Interviewer: A glycine lies on a strand near several valines, with no side chain to shield its backbone. It marks the site on our target, a nucleic acid binding OB-fold protein (tRNA/helicase type) from Desulfurococcales, possibly just one domain of it.

The target sequence is: MSSKKVLFEGVIVGFESPPGYSDPALFIQGSINNETASFYLLIPREKHNEYMRLGVGQMISGRGVIVSTEPLIIKLIGDEE

The starting binder, a nanobody, is: QVQLQESGGGLVQAGDSLRLSCTTSGSTSSIKYMGWFRQAPGEEREFGASISSGGSTFYADSVKGRFTISRDNAKNTVYLQMNSLKAEDTAVYYCAAYVGRSGTTIRYQAYWGQGTQVTVSS

How do they meet?

Designer: Every structure and outcome here comes from computer prediction, and none from an experiment. Numbering runs sequentially along each chain, without an antibody scheme. That glycine is the target's Gly57, and the binder's Phe37, Tyr98 and Trp112 gather around it. The binder's Arg45 hydrogen-bonds to the backbone of target Val56, and its Tyr108 to target Glu9. Binder residues Tyr33, Phe47 and Phe58 cover the area around the target's Val13 and Gln29.

Interviewer: Start in the binder's CDR3 loop, with phenylalanine in place of Tyr98 and arginine in place of Gly103.

Designer: The calculation disfavors the pair. Tyr98 rests against the target's Val11, Gly57 and Met59 and hydrogen-bonds to the Gly57 backbone, while Gly103 has no lasting contact. The variant cannot be placed reliably, and with two replacements I can't assign the blame.

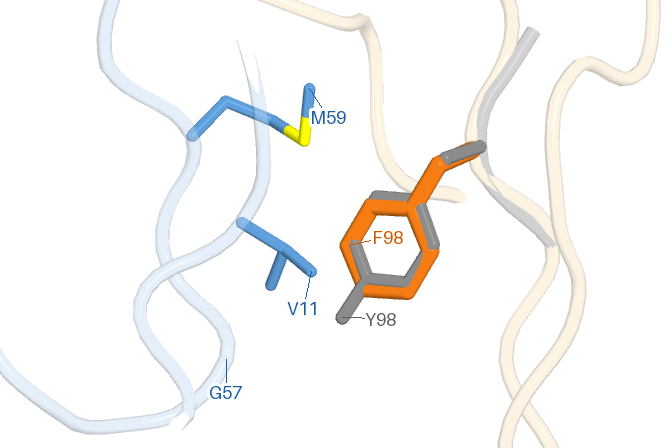
Phenylalanine in place of Tyr98, overlaid on the earlier pose, with the old side chain gray, the new one orange and target Val11, Gly57 and Met59 blue. In every panel, a dashed line is a polar contact in that particular model; some don't hold up in repeat predictions, and the text doesn't count them.

Interviewer: What about proline in place of Tyr33, in CDR1?

Designer: It is disfavored, and no dependable pose emerges. The tyrosine lies against the target's Gln29 and Gly30 and hydrogen-bonds to the backbone of Gly30 and Ser31. Proline lacks that reach and constrains its own backbone, and either could matter.

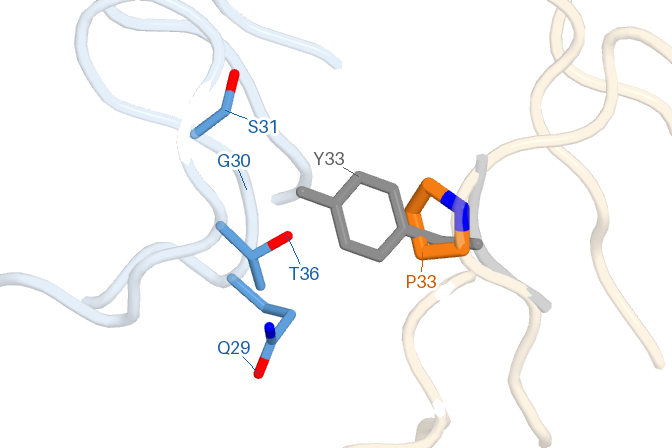
Proline in place of Tyr33, overlaid on the earlier pose near target Gln29, Gly30 and Ser31.

Interviewer: And aspartate in place of Phe58, in CDR2?

Designer: The calculation disfavors it. Phe58 covers the target's Val13 and Phe27, a nonpolar patch that probably suits a short, charged side chain poorly. The variant's position is too uncertain to read new contacts from.

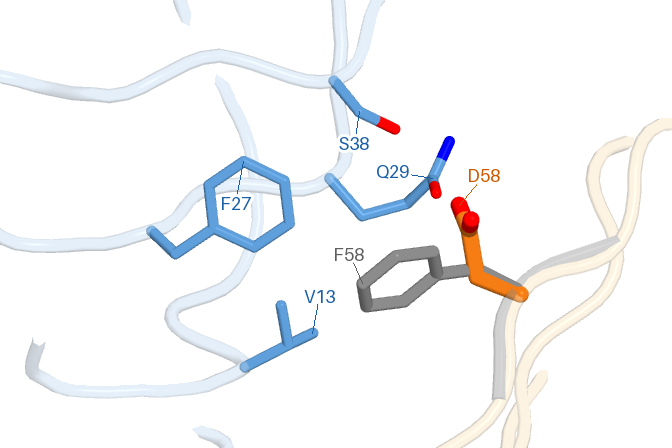
Aspartate in place of Phe58, overlaid on the earlier pose near target Val13 and Phe27.

Interviewer: How does phenylalanine in place of Tyr98 fare alone?

Designer: It is disfavored by itself, again without a trustworthy pose. Only the hydroxyl is removed, which suggests that the hydrogen bond to the target's Gly57 helps seat the binder.

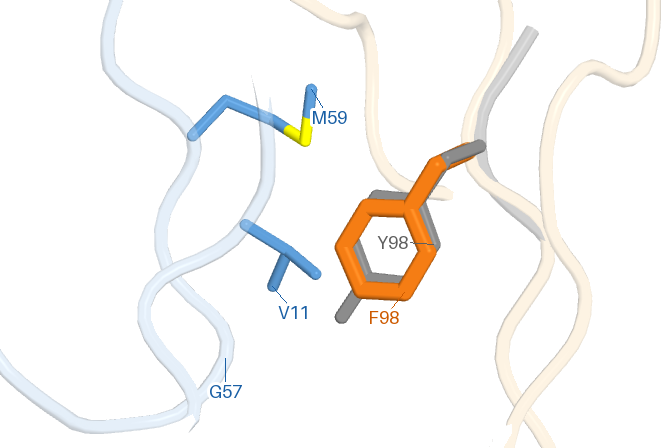
Phenylalanine in place of Tyr98, overlaid on the earlier pose beside target Val11, Gly57 and Met59.

Interviewer: Suppose the ring is larger, with tryptophan in place of Tyr98?

Designer: That is disfavored too, and the binder finds no convincing placement. Tryptophan can donate a hydrogen bond, but from a different spot on a bulkier ring, so it may not reach the target's Gly57 as tyrosine does. The starting design remains the running best.

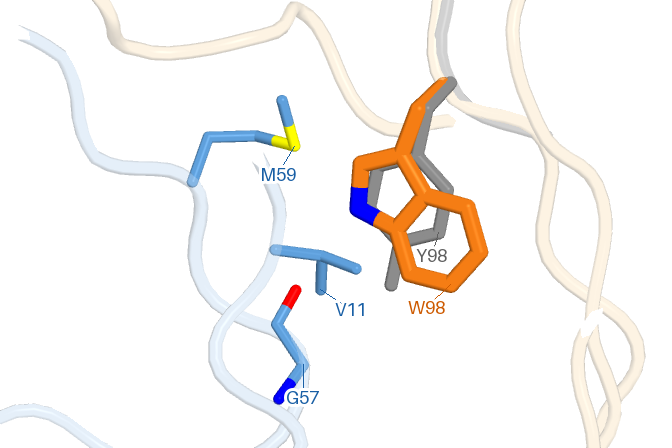
Tryptophan in place of Tyr98, overlaid on the earlier pose beside target Val11, Gly57 and Met59.

Interviewer: Further along CDR3, what does arginine in place of Ile106 do?

Designer: The calculation favors it, and it becomes the running best. Isoleucine only grazes the target's Glu9 and Ser61, whereas arginine forms salt bridges with the target's Glu50 and Asp79. A long, positive side chain plausibly suits these acidic neighbors. Elsewhere, binder Lys32 pairs with target Glu9, and the binder's Thr105 and Tyr108 gain a backbone hydrogen bond and a packing contact, respectively, with target Ser61.

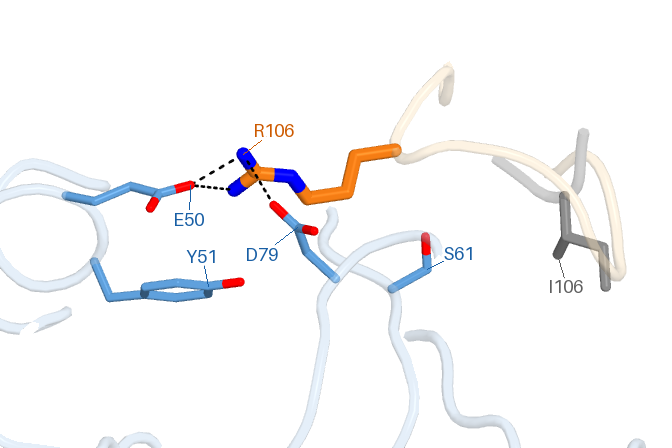
Arginine in place of Ile106 near target Glu50, Ser61 and Asp79, with the old binder overlaid on the new pose.

Interviewer: With Arg106 kept, how about leucine in place of Ser50, in CDR2?

Designer: It is strongly favored and is carried forward. The serine hardly reaches the target's Gln29, while leucine nestles against both Gln29 and Val11, probably filling an underpacked space with nonpolar surface. The binder's Tyr33 also gains a hydrogen bond to target Glu9, and its Phe58 now meets target Gly30.

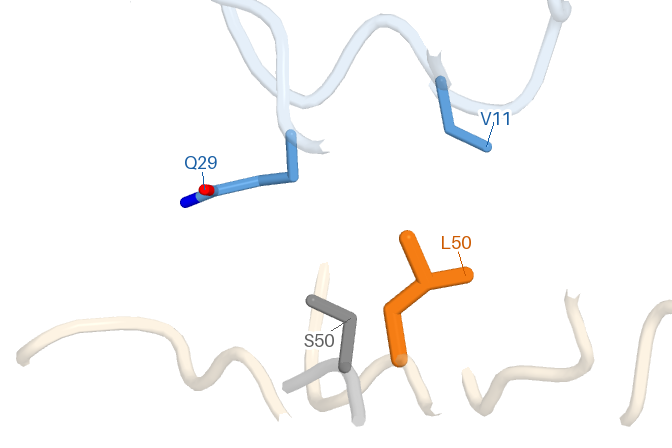
Leucine in place of Ser50, with target Val11 and Gln29.

Interviewer: What happens with arginine in place of Thr104, in CDR3?

Designer: The calculation is essentially indifferent. Threonine just brushes the target's Glu81, and arginine holds no consistent contact. Positive charge seems to offer little without a partner, so the running best keeps Thr104.

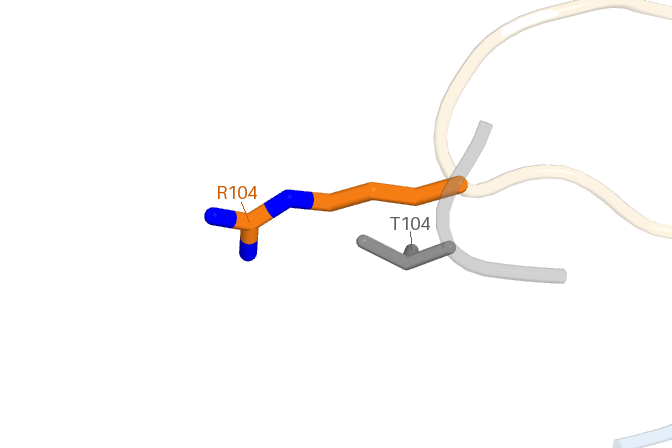
Arginine in place of Thr104, with no target residue close enough to draw.

Interviewer: Now that Leu50 and Arg106 are present, what of phenylalanine in place of Tyr98?

Designer: It is still disfavored, but this time the contacts can be read. The ring stays against the target's Val11, Gly57 and Met59, while the hydrogen bond to Gly57 disappears. The binder's Lys32 and Tyr33 pick up some packing, and its Leu50 loses target Gln29. This supports the idea that the hydroxyl supplies something the ring cannot.

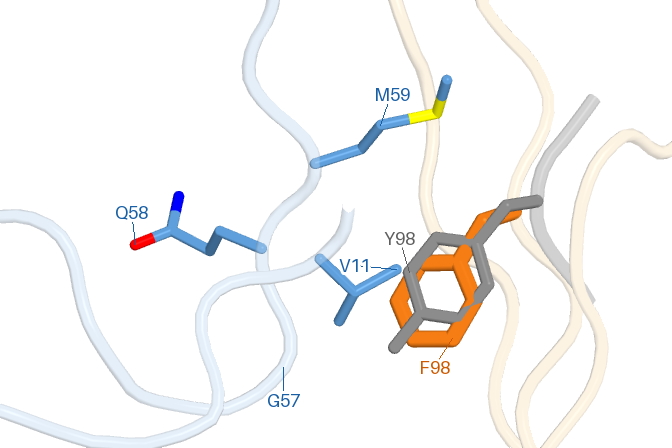
Phenylalanine in place of Tyr98, with target Val11, Gly57 and Met59.

Interviewer: And asparagine in place of Leu50?

Designer: The calculation disfavors that heavily. Leucine's packing gives way to glancing contact with the target's Val11, Val13 and Gln29, and the pose shifts. Binder Phe47 leaves target Gln29, and binder Ser56 loses its hydrogen bond and packing with target Thr36, although Arg106 and Tyr108 in the binder gain contacts. Asparagine branches like leucine but is polar, so the space appears to need a nonpolar filling.

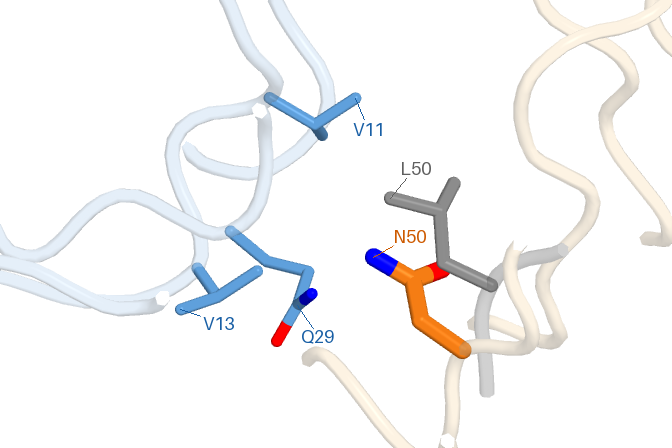
Asparagine in place of Leu50, with target Val11, Val13 and Gln29.

Interviewer: What about glutamate in place of Phe58?

Designer: It is disfavored by a wide margin. In the running best, Phe58 lies across the target's Gln29, Gly30 and Thr36. Glutamate keeps only Gln29, and the neighboring binder Ser56 lets go of Thr36. As with aspartate, an acid seems a poor substitute for a broad, flat ring.

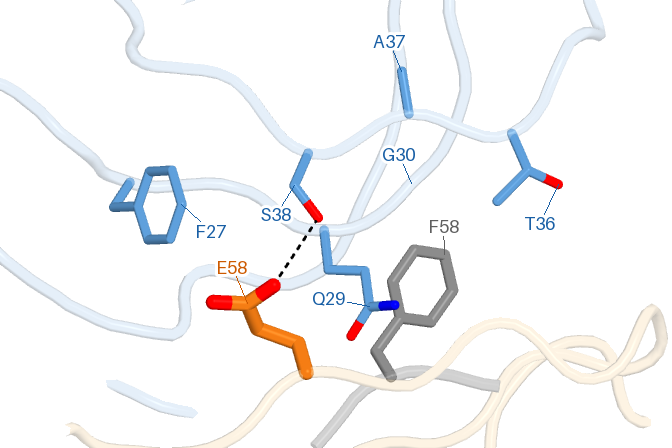
Glutamate in place of Phe58, with target Gln29, Gly30 and Thr36.

Interviewer: How does isoleucine in place of Leu50 compare?

Designer: It is disfavored, though less severely than asparagine. It still touches the target's Val11 and Gln29, but the pose moves. Binder Phe47 and Ser56 lose target Gln29 and Thr36 respectively, while binder Tyr108 gains packing on target Glu9. Isoleucine branches closer to the backbone, so I infer that shape matters here as well as greasiness. Leu50 stays.

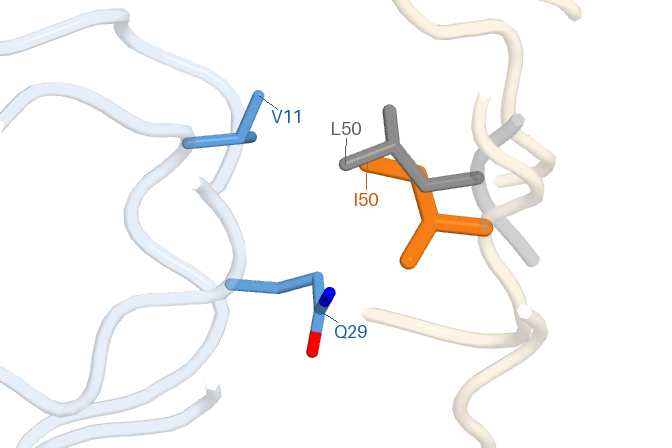
Isoleucine in place of Leu50, with target Val11 and Gln29.

Interviewer: Back in CDR3, take leucine in place of Gly100 together with aspartate in place of Ser102.

Designer: The calculation favors the combination, and both enter the running best. Neither position keeps in contact with the target, before or after. Binder Tyr108 gains packing on target Glu9, and binder Lys32 loses its salt bridge to it. The contacts don't explain the result. Loop shape might, but neither replacement can be credited alone.

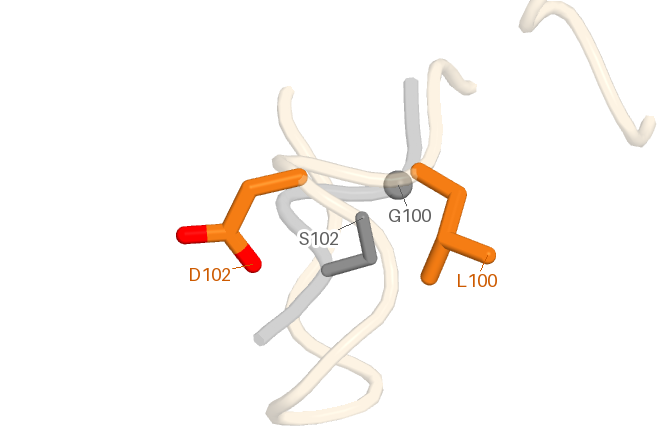
Leucine in place of Gly100 and aspartate in place of Ser102, with no target residue close enough to draw.

Interviewer: What does tyrosine in place of Phe58 bring?

Designer: That variant is disfavored. The ring keeps its contacts with the target's Gln29 and Thr36 and adds a hydrogen bond to the Gly30 backbone. However, binder Arg45 stops packing against target Val56, and binder Phe47 parts from Gln29. Making the new bond may cost a better fit elsewhere.

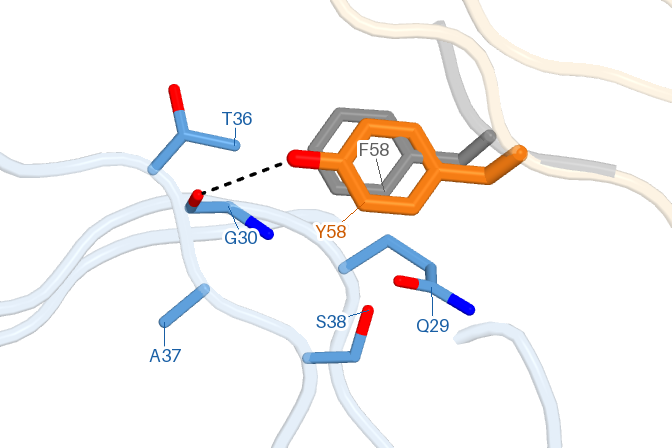
Tyrosine in place of Phe58, with target Gln29, Gly30 and Thr36.

Interviewer: And glutamine in place of Tyr33?

Designer: The calculation disfavors it sharply. Tyr33 now hydrogen-bonds to the target's Glu9 and sits against Gly30 and Met59. Glutamine trades all that for a hydrogen bond to the target's Gln29 backbone. Binder Phe58 gains target Val13 and Phe27, but the binder's Arg45, Phe47 and Ser56 each lose an interaction. Like proline, glutamine probably cannot match a ring that packs while its tip bonds.

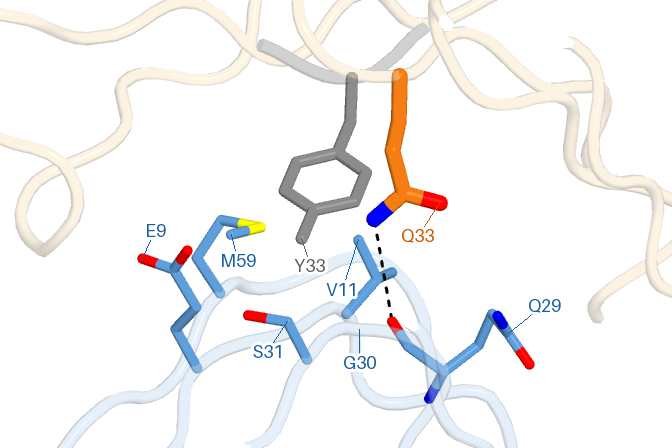
Glutamine in place of Tyr33, with target Glu9, Gln29, Gly30 and Met59.

Interviewer: What about leucine in place of Phe58, combined with phenylalanine in place of Tyr98?

Designer: Together they are strongly disfavored. Leu58 retains the target's Gln29 and Thr36 and adds Ala37, while Phe98 keeps its packing but lacks the bond to target Gly57. Binder Lys32 regains its salt bridge with target Glu9, and binder Arg45 loses packing on target Val56. Phe98 is already disfavored alone, so leucine's share is unclear. Neither replacement is kept.

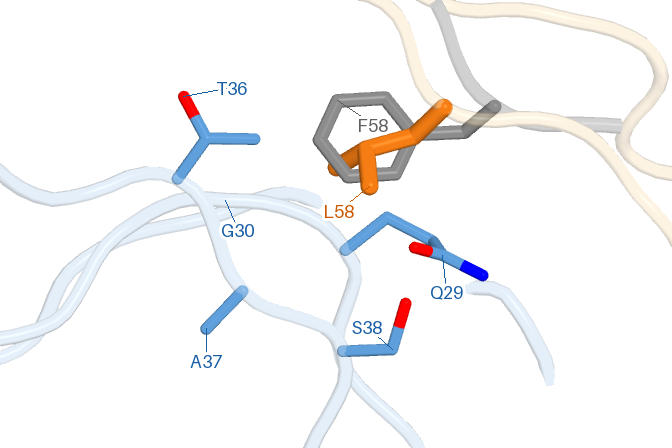
Leucine in place of Phe58, with target Gln29, Thr36 and Ala37.

Interviewer: Which design comes out best overall?

Designer: The one carrying Leu50, Leu100, Asp102 and Arg106. The calculation favors it greatly over the start and predicts its interface with confidence, though real binding is unknown.

Its sequence is: QVQLQESGGGLVQAGDSLRLSCTTSGSTSSIKYMGWFRQAPGEEREFGALISSGGSTFYADSVKGRFTISRDNAKNTVYLQMNSLKAEDTAVYYCAAYVLRDGTTRRYQAYWGQGTQVTVSS

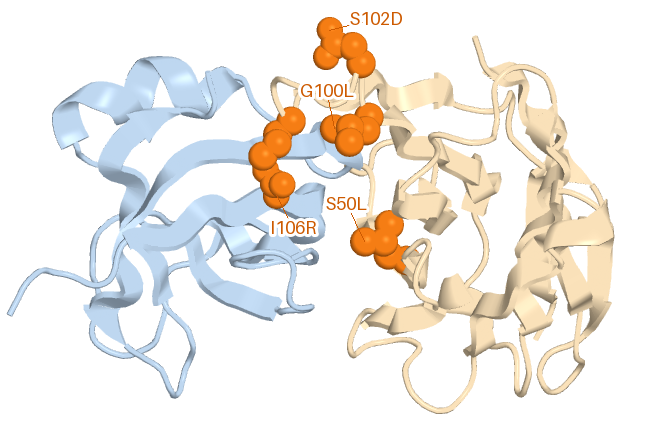
The whole final complex, with the target pale blue, the binder pale orange and side chains that differ from the start as orange spheres.

Interviewer: So what does this target want from a binder?

Designer: The predictions favor nonpolar cover for its strands, held by well-placed hydrogen bonds. On the binder, that means tyrosine at 98 to bond with the target's Gly57 backbone, tyrosine at 33 to reach target Glu9, leucine at 50 against target Val11 and Gln29, and phenylalanine at 58 over target Gln29 and Thr36.

The binder's Phe37, Arg45, Phe47, Ser56, Tyr108 and Trp112 complete the modelled interface, though no variant tests them. Arginine is favored at 106, near the target's acidic residues, but its partners vary: in the final model it makes a backbone hydrogen bond with target Ser61 and lies against Glu80, without the earlier salt bridges. Leu100 and Asp102 are supported only as a pair.

The predictions argue against phenylalanine or tryptophan at 98, proline or glutamine at 33, small, polar or beta-branched side chains at 50, and acids at 58. Even an added hydrogen bond, as with tyrosine at 58, is disfavored when packing elsewhere is lost with it.